The target was a prenyltransferase/squalene oxidase repeat-containing protein from Candidatus Aquicultor secundus, possibly a single domain of it.

Target sequence: YKGGFTLMAFGRNSIQPQNPDLINQTIYYLSNEQNDDGGFGPWKNHPIGSDPWSTGITLVGLTSYPGLVDKKVIERAVEWLCKNQLPSGYWKYHFIDEGSAYAYWGLTEALKFLGEI

Starting binder sequence: QLISEEIREAAEGDGELLEELERVAEILEDELKEQGDFSDEEIEAIVELVARQVLEQFKKMSKLIRKLAKEAQ

Predicted structure:
């Protein structure tokens, strides 16, 4: 999740870090932390599994760089979010408003990236 | 403080939003300091920009999410 906030900060505010490789390294690192179910947790294979807060902010970060991110990573995370959305429209999280807000934000940006909205 | 009084006032009355904004500011400060490319002034400016974006997205999405939760009850 930390890289998601970093990518969002840089990509959504046109901030170029002095290290020219940082953006690509962060995208690579986050993409490789994706769990087998398509979601994101605190890190790959964390015992708590994938969660909507981590998945949401990671999507916000990755989609801030649409020309660099692997489309398949985004598609798998969208599938996870849709599969795990409750009938209420929320996602299960210990801070339900925060978990659902980031999940909704990340899903919205991912669907824009994929051309679905 | 990591976030400005303007942002704190905009989040006033929503303790969970304020806590999330403070958490985000702290995460981003730590990550930017670890990178080592940013002055304290640059970090403060970046944190402010991000906190405003999170604030705006939370306010936009929280209205929809609360409406959906009420309809599910």
């Amino acid at each position: 999740y930390k890289g998601g906030f970093t990518l969002m900060a840089f990509g959504r505010n046109s901030i170029q870090p002095q290290n020219p490789d940082l953006i690509n390294q962060t995208i690579y690192y986050l993409s490789n932390e994706q769990n087998d179910d398509g979601g994101f947790g605190p890190w790959k294979n964390h015992p708590i599994g994938s969660d909507p807060w981590s998945t949401g902010i990671t999507l916000v970060g990755l989609t801030s760089y649409p020309g660099l991110v692997d489309k398949k990573v985004i598609e798998r995370a969208v599938e996870w979010l849709c599969k795990n959305q409750l009938p209420s429209g929320y996602w299960k999280y210990h801070f339900i408003d925060e978990g659902s807000a980031y999940a909704y934000w990340g899903l919205t940006e991912a669907l824009k990236f994929l051309g679905e909205i | 403080q990591l976030i400005s009084e303007e942002i704190r006032e905009a989040a006033e009355g929503d303790g969970e939003l304020l806590e999330e904004l403070e958490r985000v500011a702290e995460i981003l400060e730590d990550e930017l300091k670890e990178q080592g490319d940013f002055s304290d002034e640059e970090i403060e400016a970046i944190v402010e920009l991000v906190a405003r974006q999170v604030l705006e997205q939370f306010k936009k999405m929280s209205k929809l999410i609360r409406k959906l939760a009420k309809e599910a009850q």

All structures and binding outcomes described here were computed, and none was measured in an experiment.

The first trial checked M61Y in silico, and it looked like an upgrade in predicted binding. Met61, in the binder's third helix, had rested against the target's Tyr104. Tyrosine kept that contact and also reached Ala101 and Trp105 on the same target helix, so its broad ring probably covered this aromatic surface more fully. The M61Y variant became the running best.

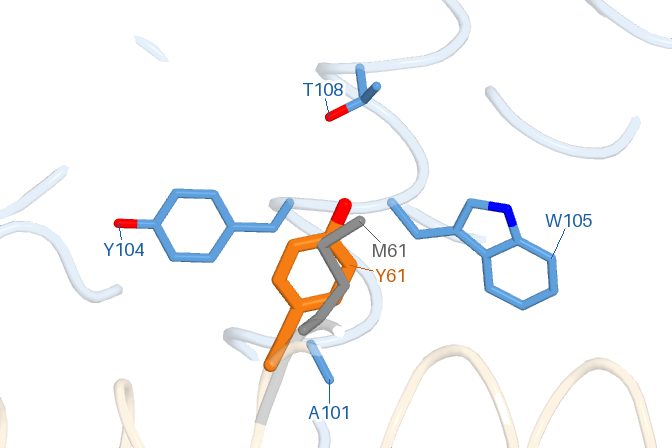
Substitution M61Y is shown with target residues Ala101, Tyr104, Trp105 and Thr108, with the old side chain in gray, the new one in orange and the target's residues in blue. Dashes in these pictures mark polar contacts in a single prediction; the text counts only contacts that most of the models share.

The predicted consequence of F38L was weakened binding. Phe38, in the loop between the binder's second and third helices, had nestled against the target's Phe10, Ile15 and Pro17, whereas leucine only grazed Phe10. Although both side chains are hydrophobic, leucine apparently lacked the size and flat face to span this patch. Phe38 was retained.

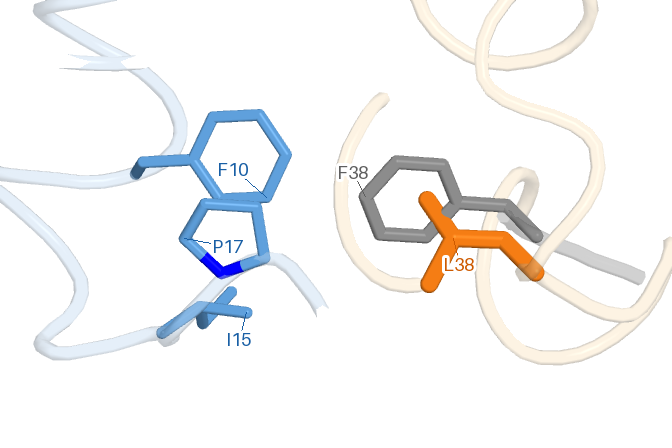
Substitution F38L is shown with target residues Phe10, Ile15 and Pro17.

The effect of E16S on modelled binding was favorable. Glu16, in the binder's second helix, had held a negative charge close to the target's Asp97 and Glu98. The small, neutral serine formed a hydrogen bond with Glu98 instead, and relief of charge repulsion was a likely source of the gain. E16S joined M61Y in the running best.

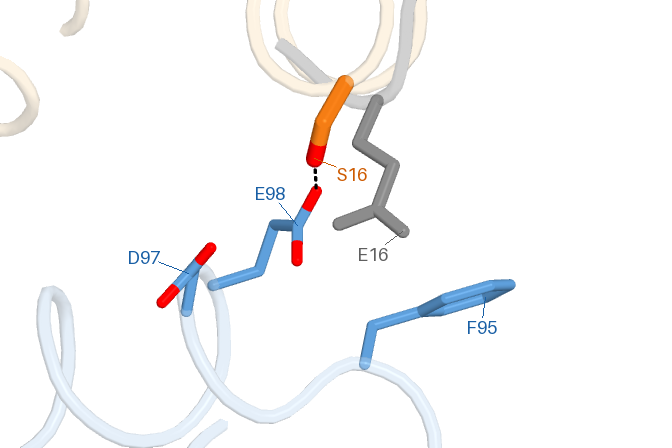
Substitution E16S is shown with target residues Phe95, Asp97 and Glu98.

Predicted affinity for the E20H variant went down. The binder's Glu20, one helical turn beyond Ser16, had formed hydrogen bonds with the target's Trp53 and Tyr102 while lying against Glu98. Histidine touched the same residues and kept the bond to Tyr102, but lost the one to Trp53. A carboxylate seemed better suited to accepting hydrogen bonds from both aromatic side chains, even with a target acid nearby. The substitution was discarded.

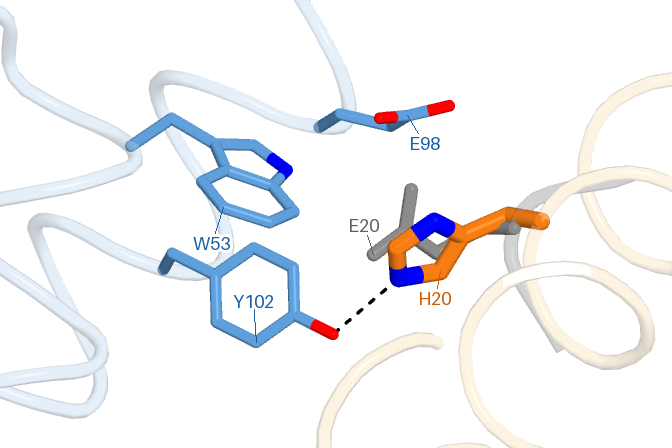
Substitution E20H is shown with target residues Trp53, Glu98 and Tyr102.

According to the prediction, E31P made the binder much worse at holding the target. Glu31, in the binder's second helix, had leaned on the target's Lys2 and Thr6, while proline made only a glancing contact with Thr6. The binder's Leu28 also lost touch with the target's Thr6 and Ala9. Proline cannot donate a backbone hydrogen bond, so it may have distorted the helix as well as shortening the side chain. Glu31 stayed.

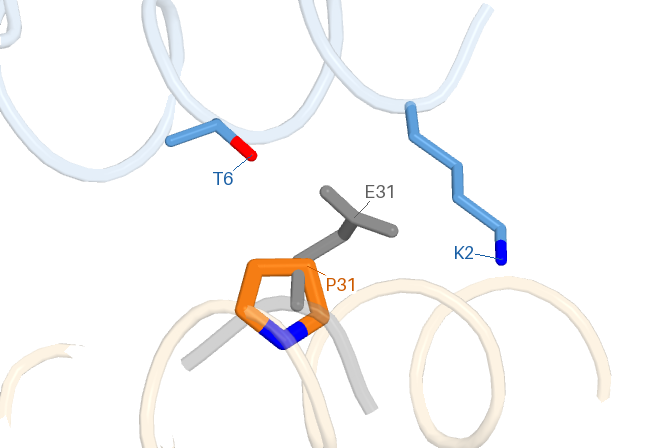
Substitution E31P is shown with target residues Lys2 and Thr6.

The binder was next changed by E20S/I27S, and what followed for predicted binding was impairment. Ser20 formed hydrogen bonds with the target's Glu98 and Tyr102, but lacked the glutamate's bond to Trp53. Farther along the second helix, Ile27 had covered the target's Tyr1, Lys2 and Phe5, whereas serine merely brushed Lys2. Either the lost hydrogen bond or the lost nonpolar surface could have been responsible, and neither substitution was kept.

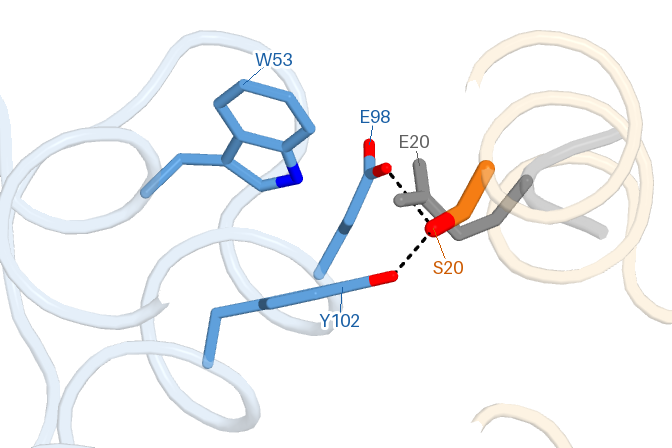
Substitution E20S is shown with target residues Trp53, Glu98 and Tyr102.

Checked in silico, E20Q/Y61D looked like a severe downgrade in predicted binding. In the running best, Glu20 had bonded to the target's Trp53 and Tyr102, and Tyr61 had lain across Ala101, Tyr104 and Trp105 with a hydrogen bond to Thr108. The variant could not be placed reliably on the target, leaving no new contacts to interpret. A short, charged aspartate was plausibly a poor match for an aromatic surface, but this trial could not separate its effect from that of the glutamine. Both were dropped.

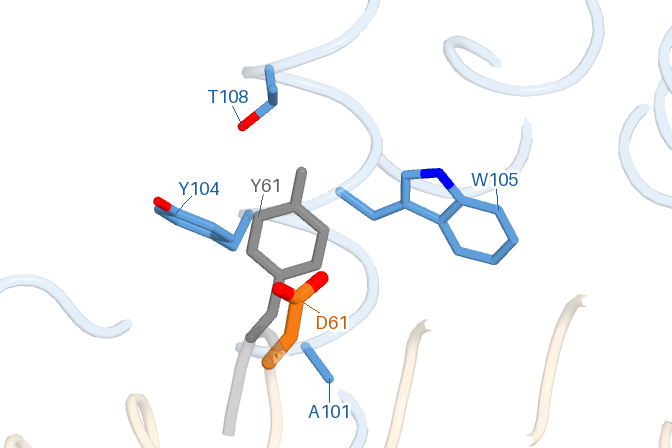
Substitution Y61D is shown with target residues Ala101, Tyr104, Trp105 and Thr108.

The consequence of E19R was strengthened binding in the model. Glu19, in the binder's second helix, had made no lasting contact with the target. Arginine lay against the target's Phe95 and formed a salt bridge with Glu98, although the binder's Ser16 lost its hydrogen bond to that residue. A long, positively charged side chain appeared to suit a site with an aromatic ring beside an acid. E19R was added to the running best.

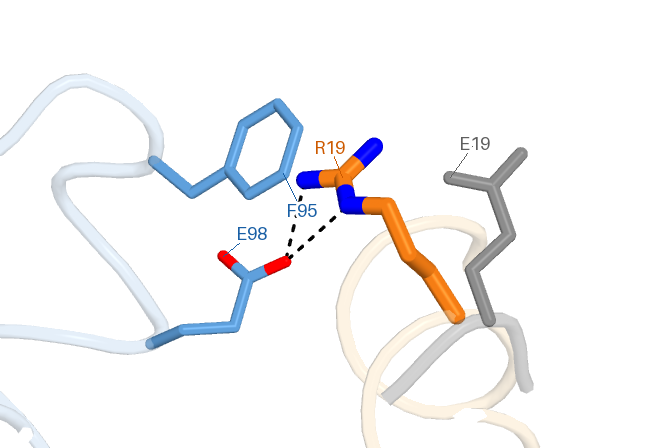
Substitution E19R is shown with target residues Phe95 and Glu98.

The effect of I27Q/E31M on predicted binding was strongly detrimental. The binder's Ile27 had by then been touching the target's Tyr1, Lys2, Phe5 and Trp53, of which glutamine kept only Tyr1. Met31 preserved the glutamate's contacts with the target's Lys2 and Thr6 and added Phe5. As with I27S, a polar side chain at position 27 gave up much of the packing, which suggested a need for a hydrophobic residue there, although neither substitution was tested alone. The pair was set aside.

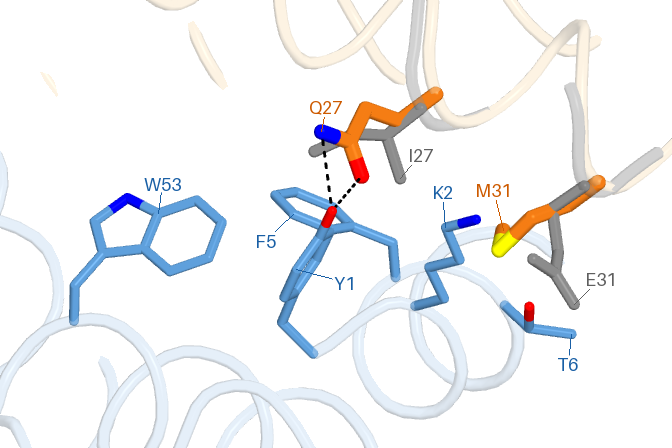
Substitutions I27Q/E31M are shown with target residues Tyr1, Lys2, Phe5, Thr6 and Trp53.

Predicted affinity for the V24A/D37E variant went up. In the binder's second helix, alanine touched the target's Phe5 just as valine had. In the binder's loop, Asp37 had rested on the target's Gln18 and formed hydrogen bonds to the backbone of Gln18 and Asn19. Glutamate, one methylene longer, still bonded to both and extended its packing to Pro17, Asn19 and Leu22. That reach offered a possible explanation, but the gain could be assigned only to the pair. Both entered the running best.

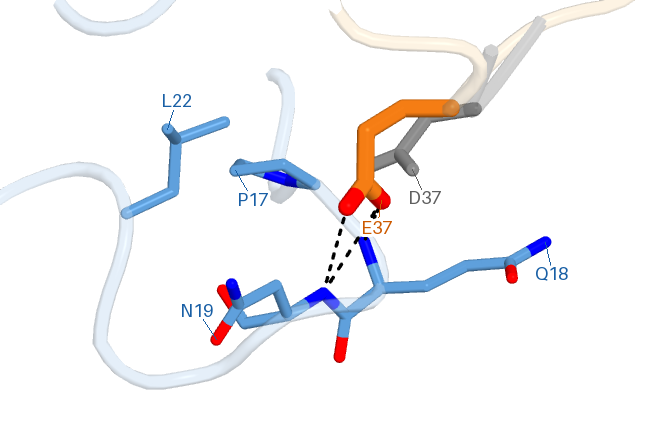
Substitution D37E is shown with target residues Pro17, Gln18, Asn19 and Leu22.

According to the prediction, E20Q on its own left the binder far less able to hold the target. Glutamine is nearly the same shape as glutamate, yet it lost the hydrogen bonds to the target's Trp53 and Tyr102 and touched only Glu98. An amide replaces one accepting oxygen with a donor group, which probably spoiled the match to these donors. The result also suggested that E20Q could have contributed much of the earlier loss with Y61D. Glu20 was retained.

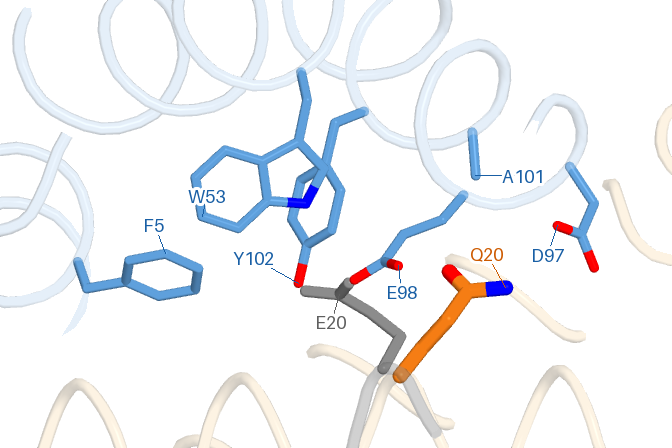
Substitution E20Q is shown with target residues Phe5, Trp53, Asp97, Glu98, Ala101 and Tyr102.

When the binder was changed by E20Q/L64M, a large impairment of modelled binding followed. Gln20 again touched only the target's Glu98, without the bonds to Trp53 and Tyr102. In the binder's third helix, methionine rested on the target's Tyr104 as Leu64 had. Since E20Q alone had caused a large predicted loss, it was the likely cause here, and L64M did not rescue it. The running best was unchanged.

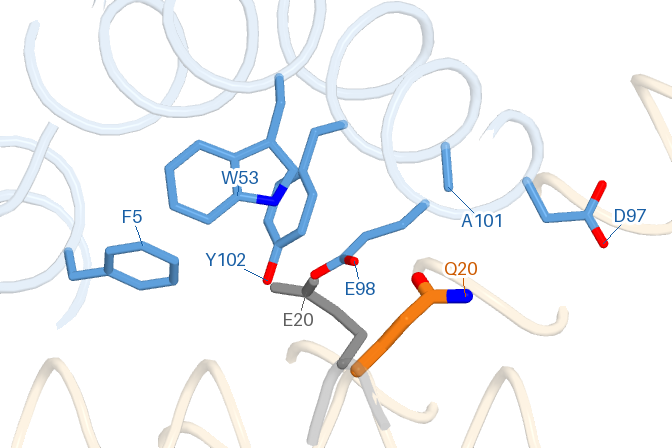
Substitution E20Q is shown, as modelled in the double variant, with target residues Phe5, Trp53, Asp97, Glu98, Ala101 and Tyr102.

An in silico check of Q57P pointed to a major downgrade in predicted binding. Gln57, in the middle of the binder's third helix, had lain against the target's Trp105, and proline did too, so the local contact did not explain the result. Proline may instead have strained a helix that carried much of the interface. It was not kept.

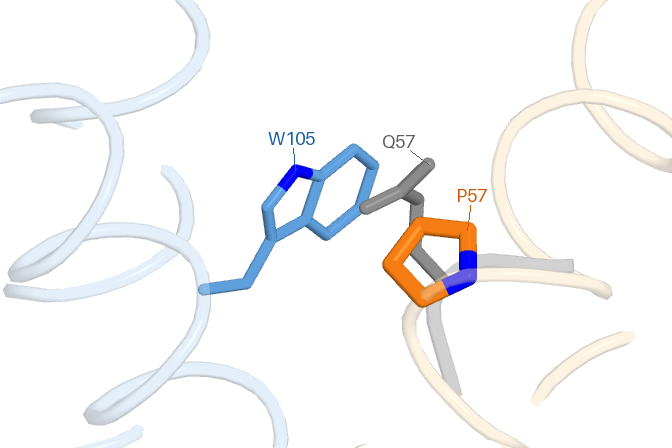
Substitution Q57P is shown with target residue Trp105.

The computed consequence of Q57Y was greatly weakened binding. Tyrosine kept the glutamine's contact with the target's Trp105, added one with Tyr104 and formed a hydrogen bond to the Trp105 backbone. However, the binder's Tyr61, one turn away, lost its own contact with Trp105. The new ring may have competed with Tyr61 for the same surface, illustrating that extra contacts at one position need not improve the whole interface. Gln57 stayed.

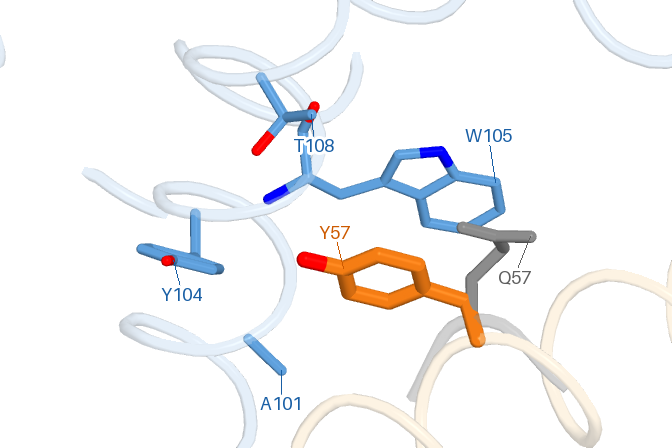
Substitution Q57Y is shown with target residues Ala101, Tyr104, Trp105 and Thr108.

The predicted effect of Q35I/I65V on binding was detrimental. At the end of the binder's second helix, isoleucine kept the contact of Gln35 with the target's Leu22 and added Phe10, while the nearby binder residue Glu37 lost its packing against the target's Asn19. In the third helix, Ile65 had reached the target's Tyr90, Ser100 and Tyr104, but the shorter valine missed Tyr90. A disturbance at either site could have accounted for the decline, and both substitutions were discarded.

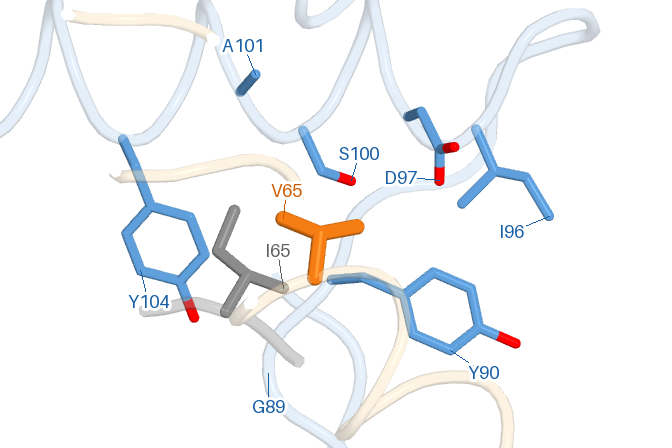
Substitution I65V is shown with target residues Gly89, Tyr90, Ile96, Asp97, Ser100, Ala101 and Tyr104.

Predicted affinity for the Y61S variant fell sharply. Serine stayed against the target's Ala101 and Tyr104 but could not reach Trp105 or Thr108, and the binder's Leu68 lost contact with the target's Tyr104. Because serine also bears a hydroxyl, the advantage of tyrosine probably lay in the size and reach of its ring, consistent with its gain over methionine. Tyr61 was retained.

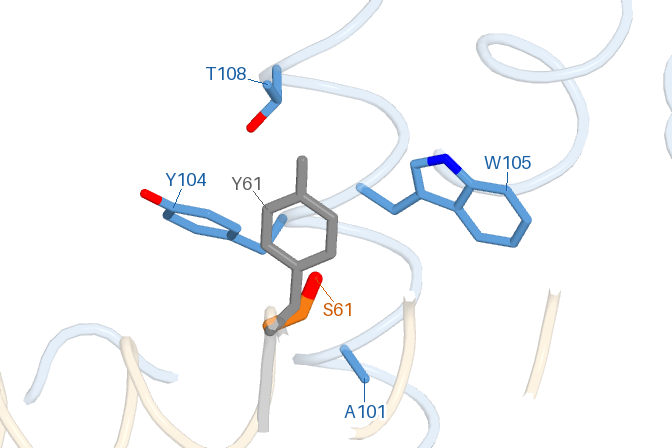
Substitution Y61S is shown with target residues Ala101, Tyr104, Trp105 and Thr108.

The best design overall carried E16S/E19R/V24A/D37E/M61Y. Its interface was modelled with confidence, and its predicted binding was far better than that of the starting binder.

Final binder sequence: QLISEEIREAAEGDGSLLRELERAAEILEDELKEQGEFSDEEIEAIVELVARQVLEQFKKYSKLIRKLAKEAQ

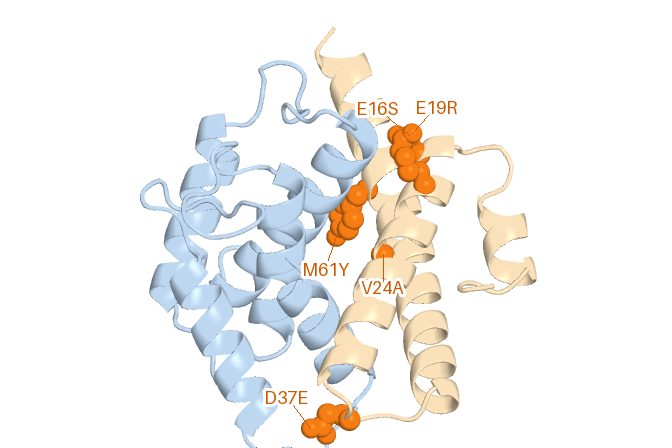
The whole final complex is shown with the target in pale blue, the binder in pale orange and the side chains that differ from the start as orange spheres.

Taken together, the predictions favored aromatic residues at two binder positions: tyrosine at 61, across the target's Ala101, Tyr104, Trp105 and Thr108, and phenylalanine at 38, against Phe10, Ile15 and Pro17. Near the target's acidic Asp97 and Glu98, they favored a neutral serine at binder position 16 and an arginine at 19. Position 20 was the exception to removing acids from that region, since only glutamate, among the residues tried, formed hydrogen bonds with both Trp53 and Tyr102 of the target.

On the weaker evidence of paired substitutions, the predictions also favored isoleucine at binder positions 27 and 65, and alanine at 24 together with a glutamate at 37 that reached the backbone of the target's Gln18 and Asn19. They disfavored proline at helical positions 31 and 57, a bulky ring at 57 beside Tyr61, smaller side chains at 38 and 61, and even the conservative exchange of Glu20 for glutamine.